Side-chain replacements in an antibody Fv modelled against an acylphosphatase

The starting design is an antibody Fv that sits across an arginine-rich face of the acylphosphatase from Aminomonas paucivorans. Both the structures and the reported effects on binding come from computation, with no experiment behind them.

Target sequence: MDRKRPEPQLLCRRFLVEGRVQGVGFRRAGAEMARGLGLDGWIRNRGDRVEVLVQGAPEAVGAFARWLAQGPPWARVGCVKTWEEHPVPSGFCILPSVEEEDG

Starting design: VH: EVQLVESGGGLVQPDGSLRLSCAVSGYSVEEGYYWNWIRQTPGKGLEWVASVDIEGDPSYNPSVKGRITISRDGSKNTFYLQMNSLRAEDTAVYYCAKATPKDDSFSTDVWGQGTLVTVSS VL: DIQLTQSPSSLSASVGDRVTITCRASKSLKLLETNILNWYQQKPGRAPKLLIYANSKLQSGVPSRFSGSGSGTDFTLTISSLQPEDFATYYCQQELNRRLTFGQGTKVEIK

Binder residues carry H: or L: for the heavy or light chain, and target residues have no prefix. Numbering runs sequentially along each chain and follows no antibody scheme.

The Fv straddles the target loop running from Gln22 to Gly25. In CDR-H1, H:Tyr33 lies against Val24 and Trp74, while H:Tyr34 touches Gly23 and hydrogen bonds to its backbone. CDR-H2 brings H:Asp53 against Gly23, and H:Glu55 and H:Asp57 form salt bridges with Arg27 in the following helix. In CDR-H3, H:Pro101 meets Trp74, H:Asp104 pairs with Arg76, and H:Phe106 covers Arg20, Val24 and Trp74. From CDR-L1, L:Leu31 rests on Arg20 and Arg76, and L:Leu32 on Arg76. Each step is made on, and compared with, the best design so far, called the parent.

Step 1. Changing H: glutamate 55 to serine and H: aspartate 104 to glutamate gives a much lower predicted affinity. The variant cannot be placed reliably on the target, so its contacts are unknown. Serine lacks the charge and reach with which H:Glu55 engages Arg27, while glutamate lengthens the side chain facing Arg76. Either could be responsible, and the starting design remains the parent.

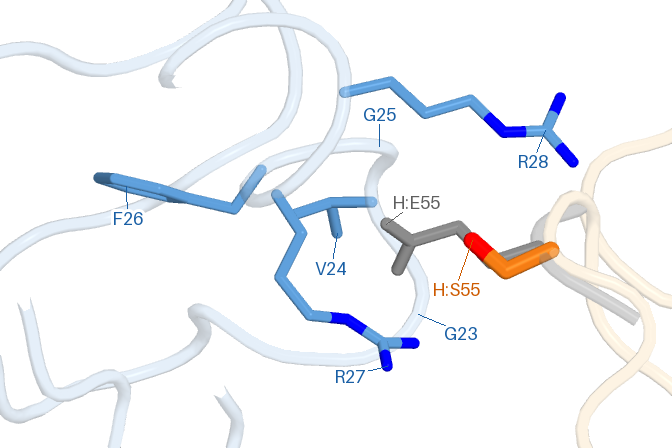
H: glutamate 55 to serine, overlaid on the parent complex near Gly25 and Arg27, with the old side chain in gray, the new one in orange and target residues in blue. Here and below, any dashes link polar atoms that lie close in one sampled model; the text goes by what most predictions agree on, which may be fewer bonds.

Step 2. Replacing H: aspartate 53 with glutamate and H: aspartate 104 with glycine is predicted to stabilize the complex. One methylene longer, H:Glu53 keeps the contact with Gly23 and adds a salt bridge to Arg27. Nearby, H:Glu55 now leans on Arg28 and H:Asp57 hydrogen bonds to Ser97. Glycine gives up the salt bridge to Arg76 and the backbone hydrogen bond to Arg20, and H:Phe106 leaves Trp74. Better pairing with Arg27 may outweigh these losses, although the replacements are not separated here. Both are carried forward.

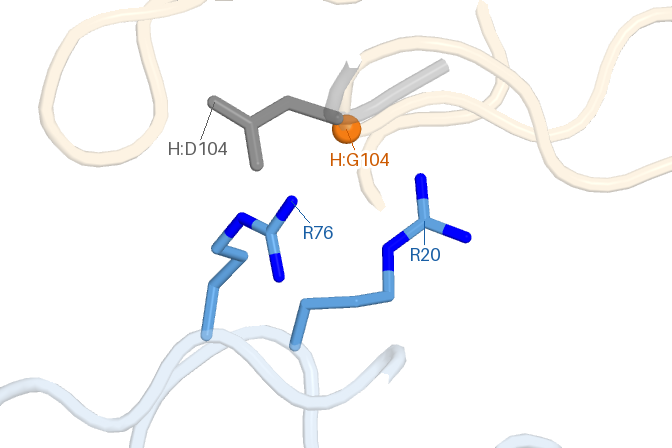
H: aspartate 104 to glycine, beside Arg20 and Arg76.

Step 3. Taking H: phenylalanine 106 to leucine together with L: leucine 32 to phenylalanine is computed to be strongly unfavorable. No dependable binding arrangement emerges. In the parent, H:Phe106 lies on Arg20 and Val24, and L:Leu32 on Arg76. Both sites stay hydrophobic, which suggests that shape matters at one or both. The parent is kept.

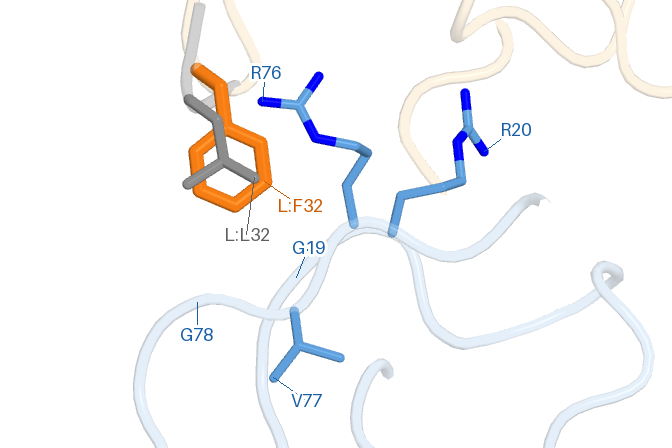
L: leucine 32 to phenylalanine, with Gly19, Arg20 and Arg76 to Gly78.

Step 4. With H: isoleucine 54 changed to leucine, predicted affinity is lower. The isoleucine only grazes Gly23, Gly25 and Arg28, and leucine does the same while also brushing Val24. These contacts do not explain the loss. Perhaps the β-branched side chain helps shape the loop between H:Glu53 and H:Glu55. Isoleucine stays.

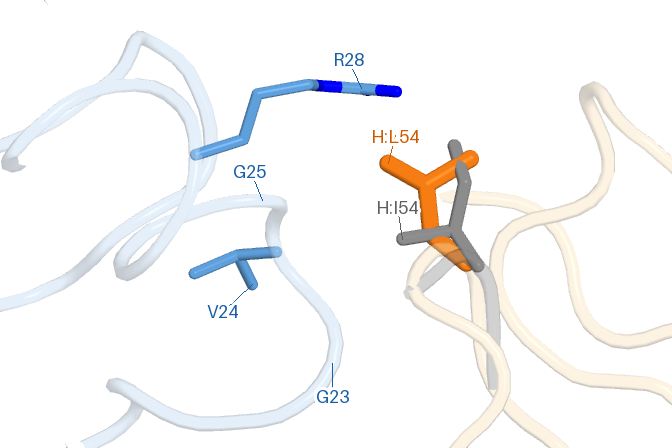
H: isoleucine 54 to leucine, near Gly23, Val24, Gly25 and Arg28.

Step 5. Changing H: tyrosine 34 to aspartate and H: glutamate 53 to aspartate is expected to reduce affinity sharply. H:Asp34 finds a salt bridge with Arg20, but gives up the tyrosine's packing on Gly23 and its hydrogen bond, which in this parent goes to the Gln22 backbone. H:Asp53 loses the salt bridge to Arg27, and the neighboring acids lose contacts with Phe26, Arg28 and Ser97. The new ion pair apparently cannot repay all this, and neither replacement is kept.

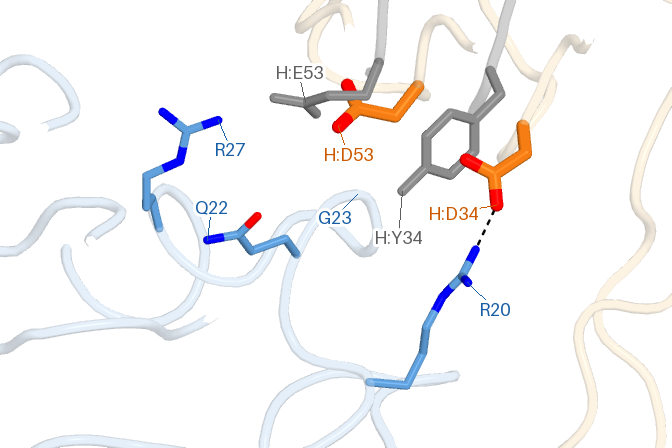
H: tyrosine 34 and H: glutamate 53, each to aspartate, with Arg20, Gln22, Gly23 and Arg27.

Step 6. The replacement of H: glutamate 55 by arginine is predicted to destabilize the complex severely. The modelling yields no trustworthy placement. In the parent, this glutamate pairs with Arg27 and hydrogen bonds to the backbone of Phe26, Arg27 and Arg28. Exposed backbone amides at the start of a helix suit a carboxylate well, whereas arginine probably forfeits those bonds and repels the target's arginines. Glutamate is retained.

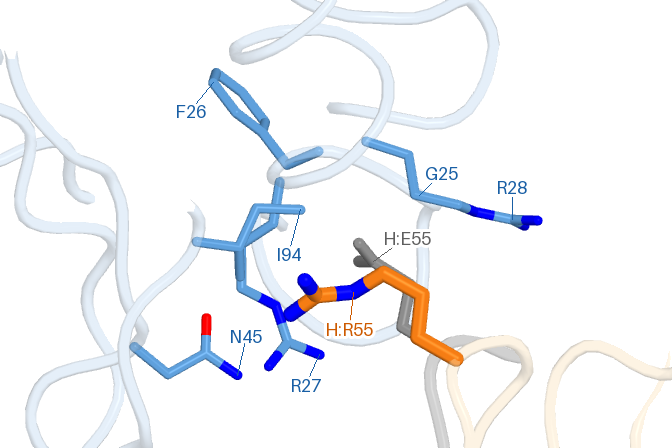
H: glutamate 55 to arginine, overlaid on the parent complex with Gly25 to Arg28 and Asn45.

Step 7. When H: glutamate 53 goes to aspartate and L: arginine 98 to isoleucine, predicted affinity is far lower. This time H:Asp53 does keep a salt bridge to Arg27, but isoleucine in CDR-L3 only skims Gln22, where the arginine packed. H:Tyr33 and H:Tyr34 gain hydrogen bonds to Trp74 and Arg20. Meanwhile, L:Glu95 loses its salt bridge to Arg20, and the CDR-H2 bonds to Phe26 and Ser97 disappear. The blame cannot be divided between the replacements, and the parent stands.

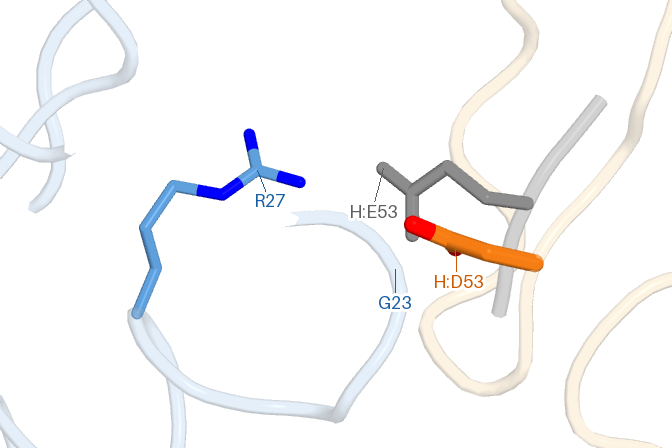
H: glutamate 53 to aspartate, beside Gly23 and Arg27.

Step 8. Changing L: leucine 31 to tyrosine is expected to enhance affinity. Tyrosine keeps the leucine's packing on Gly19 and Arg20 and adds a hydrogen bond to the Gly19 backbone. A flat ring with a polar tip plausibly suits this strand, where glycine leaves the main chain accessible. L:Leu32 also settles onto Gly19, and H:Gly104 makes a backbone hydrogen bond to Arg20. H:Phe106 shifts from Arg20 to Gly23, while H:Glu53 eases off Gly23 and L:Arg98 off Gln22. This variant becomes the parent.

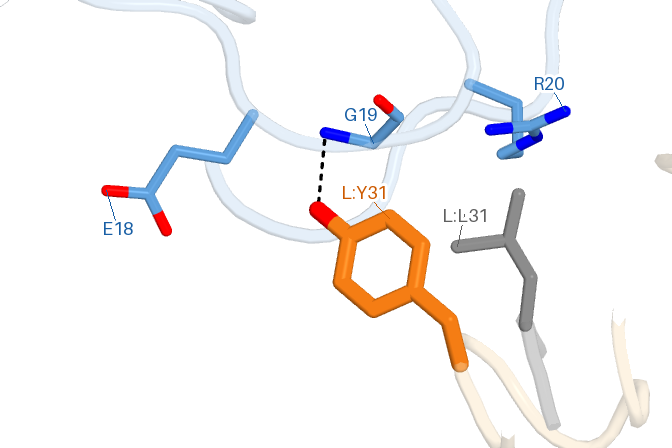
L: leucine 31 to tyrosine, alongside Glu18, Gly19 and Arg20.

Step 9. Replacing H: glycine 104 with asparagine is computed to be highly unfavorable. Asparagine preserves the backbone hydrogen bond to Arg20 and adds a hydrogen bond to Arg76. However, L:Tyr31 loses both its packing and its hydrogen bond at Gly19, and H:Phe106 moves back to Arg20. A side chain here may disturb the seating of CDR-L1, so the local gain is misleading. Glycine stays.

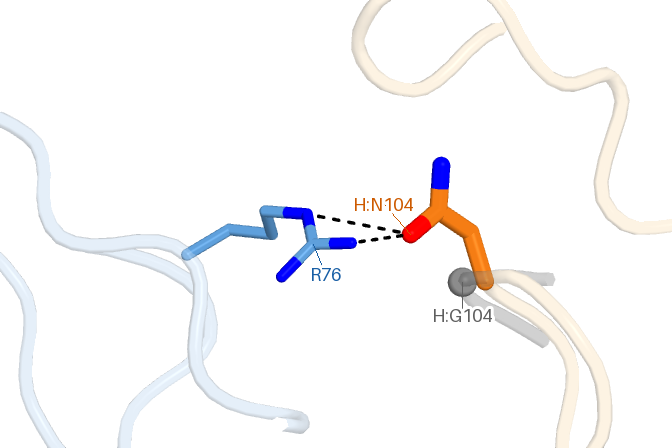
H: glycine 104 to asparagine near Arg76, with the parent overlaid on the variant complex.

Step 10. Made alone, the change of H: glutamate 53 to aspartate leaves predicted affinity much lower. No convincing complex is obtained. The charge is unchanged, so length is the likely issue: aspartate can reach Arg27, as in step 7, but perhaps only at a cost to the surrounding contacts. This supports a real contribution from glutamate in step 2, and it is retained.

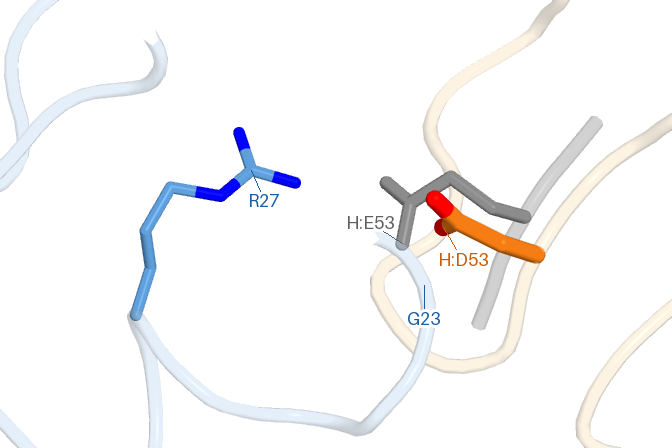
H: glutamate 53 to aspartate, shown with Gly23 and Arg27.

Step 11. Changing H: glutamate 53 to tryptophan is predicted to destabilize the complex greatly. The position of the Fv becomes uncertain. An indole cannot make the salt bridge to Arg27 and may crowd the target loop, so extra size seems no substitute for a well-placed charge. The parent is unchanged.

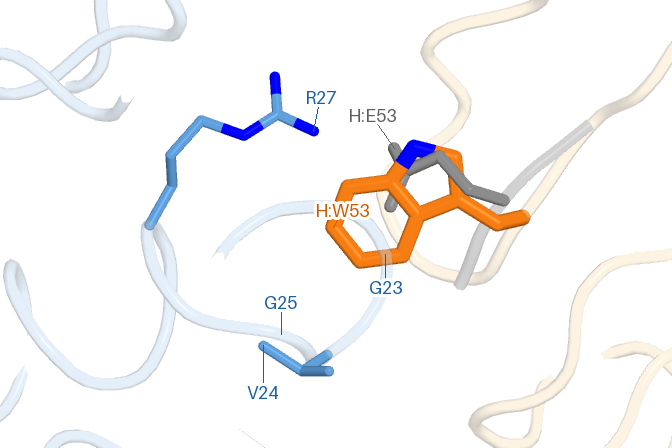
H: glutamate 53 to tryptophan, overlaid on the parent complex with Gly23 to Gly25 and Arg27.

Step 12. A large drop in affinity is expected when L: leucine 96 becomes asparagine. This CDR-L3 leucine only brushes Arg20, and asparagine makes no lasting contact. L:Leu32 comes off Gly19 and H:Phe106 off Gly23, although L:Tyr31 gains a hydrogen bond to the Arg20 backbone. So little direct contact hardly explains the effect, and the leucine may instead support neighboring loops. It is kept.

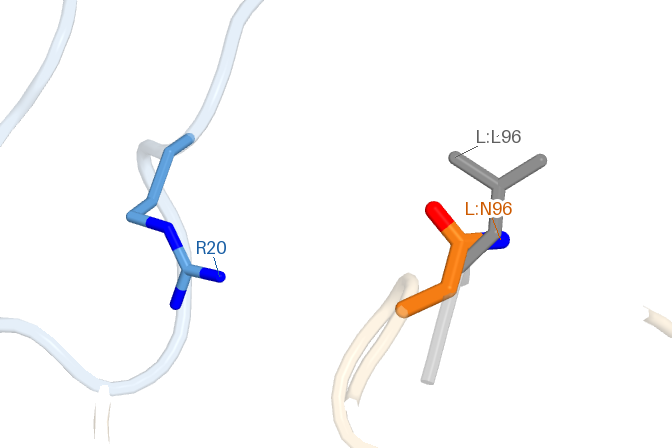
L: leucine 96 to asparagine, near Arg20.

Step 13. Changing H: tyrosine 33 to glycine and H: tyrosine 34 to asparagine is computed to be very unfavorable. The rings cover Gly23, Val24 and Trp74, whereas the smaller residues hardly reach the target. Backbone hydrogen bonds from H:Gly104 to Arg20 and from L:Leu32 to Arg76 also vanish. Uncovering this nonpolar patch is a likely cause, though neither tyrosine is tested alone. Both remain.

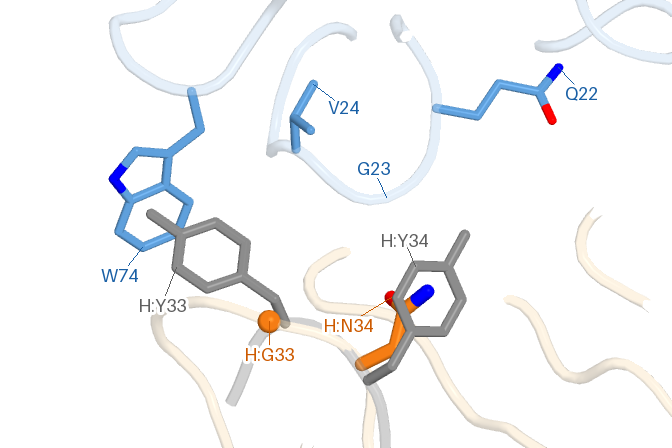
H: tyrosine 33 to glycine and H: tyrosine 34 to asparagine, with Gln22 to Val24 and Trp74.

Step 14. With L: arginine 98 replaced by glycine, predicted affinity is far lower. A glancing contact with Gln22 goes, as does the backbone hydrogen bond between L:Leu32 and Arg76. These modest changes do not fully account for the result, and glycine may also loosen CDR-L3. Arginine stays.

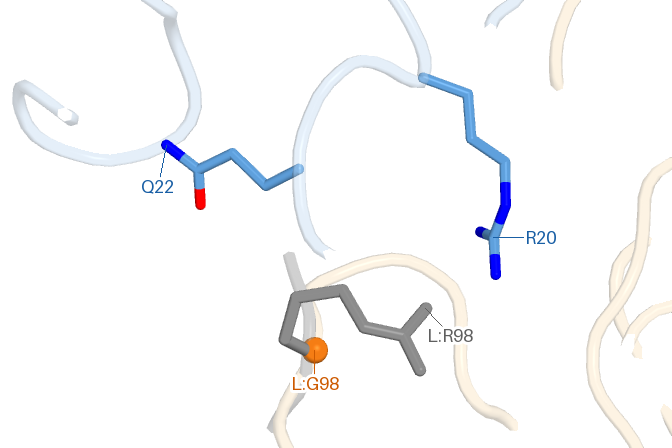
L: arginine 98 to glycine, near Arg20 and Gln22.

Step 15. Replacing H: tyrosine 34 with leucine and L: glutamate 95 with aspartate is expected to reduce affinity substantially. L:Asp95 keeps the salt bridge to Arg20 and adds a backbone hydrogen bond, but H:Leu34 fails to hold the tyrosine's contact with Gly23. L:Leu32 also loses its Gly19 contact and its hydrogen bond to Arg76. Losing the ring is a plausible cause, though the shorter acid may contribute. Neither is carried forward.

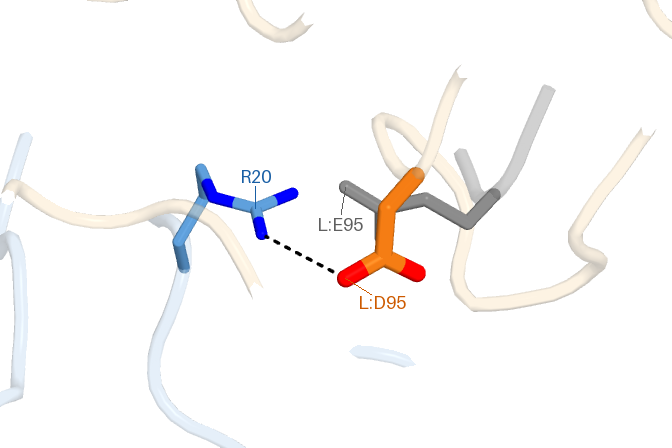
L: glutamate 95 to aspartate, beside Arg20.

Step 16. Changing H: aspartate 57 to leucine and L: leucine 32 to asparagine is predicted to destabilize the complex markedly. The variant has no reliable docked arrangement. Leucine cannot reproduce the aspartate's bonds to Arg27 and Ser97, and asparagine puts a polar group where L:Leu32 nestles against Gly19, Arg76 and Gly78. Either could be costly, and the parent is kept.

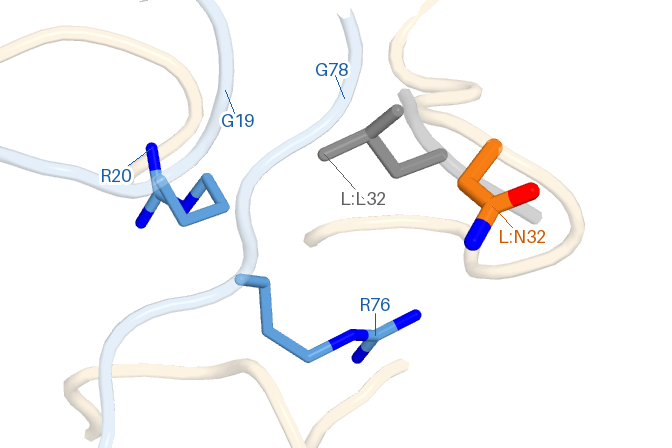
L: leucine 32 to asparagine, overlaid on the parent complex with Gly19, Arg20, Arg76 and Gly78.

The best design overall is that of step 8, carrying H:Glu53, H:Gly104 and L:Tyr31. Its predicted affinity is much higher than that of the starting design, although confidence in the modelled interface is only moderate.

Final design: VH: EVQLVESGGGLVQPDGSLRLSCAVSGYSVEEGYYWNWIRQTPGKGLEWVASVEIEGDPSYNPSVKGRITISRDGSKNTFYLQMNSLRAEDTAVYYCAKATPKDGSFSTDVWGQGTLVTVSS VL: DIQLTQSPSSLSASVGDRVTITCRASKSLKYLETNILNWYQQKPGRAPKLLIYANSKLQSGVPSRFSGSGSGTDFTLTISSLQPEDFATYYCQQELNRRLTFGQGTKVEIK

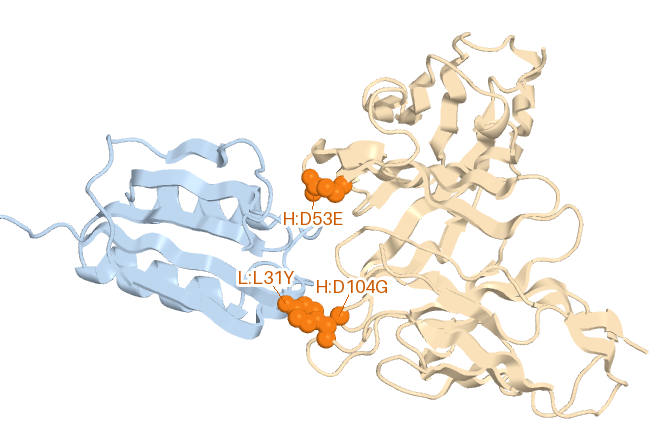
The final complex, with the target in pale blue, the binder in pale orange and side chains that differ from the start as orange spheres.

Against this target, the predictions favor an acidic cluster around Arg27: glutamate at H:53, glutamate at H:55 to engage the helix backbone as well, and probably aspartate at H:57. Over Gly23, Val24 and Trp74 they favor aromatic rings at H:33, H:34 and H:106, though this evidence comes from paired replacements. Around Gly19, Arg20 and Arg76, the preferred combination is tyrosine at L:31, leucine at L:32 and glycine at H:104, with L:Glu95 balancing the charge of Arg20.

They disfavor shortening or enlarging H:Glu53, placing a positive charge at H:55, and adding a local polar contact at the expense of packing elsewhere. H:Ile54, L:Leu96 and L:Arg98 are also best preserved, since replacing each lowers predicted affinity even though they make little contact with the target.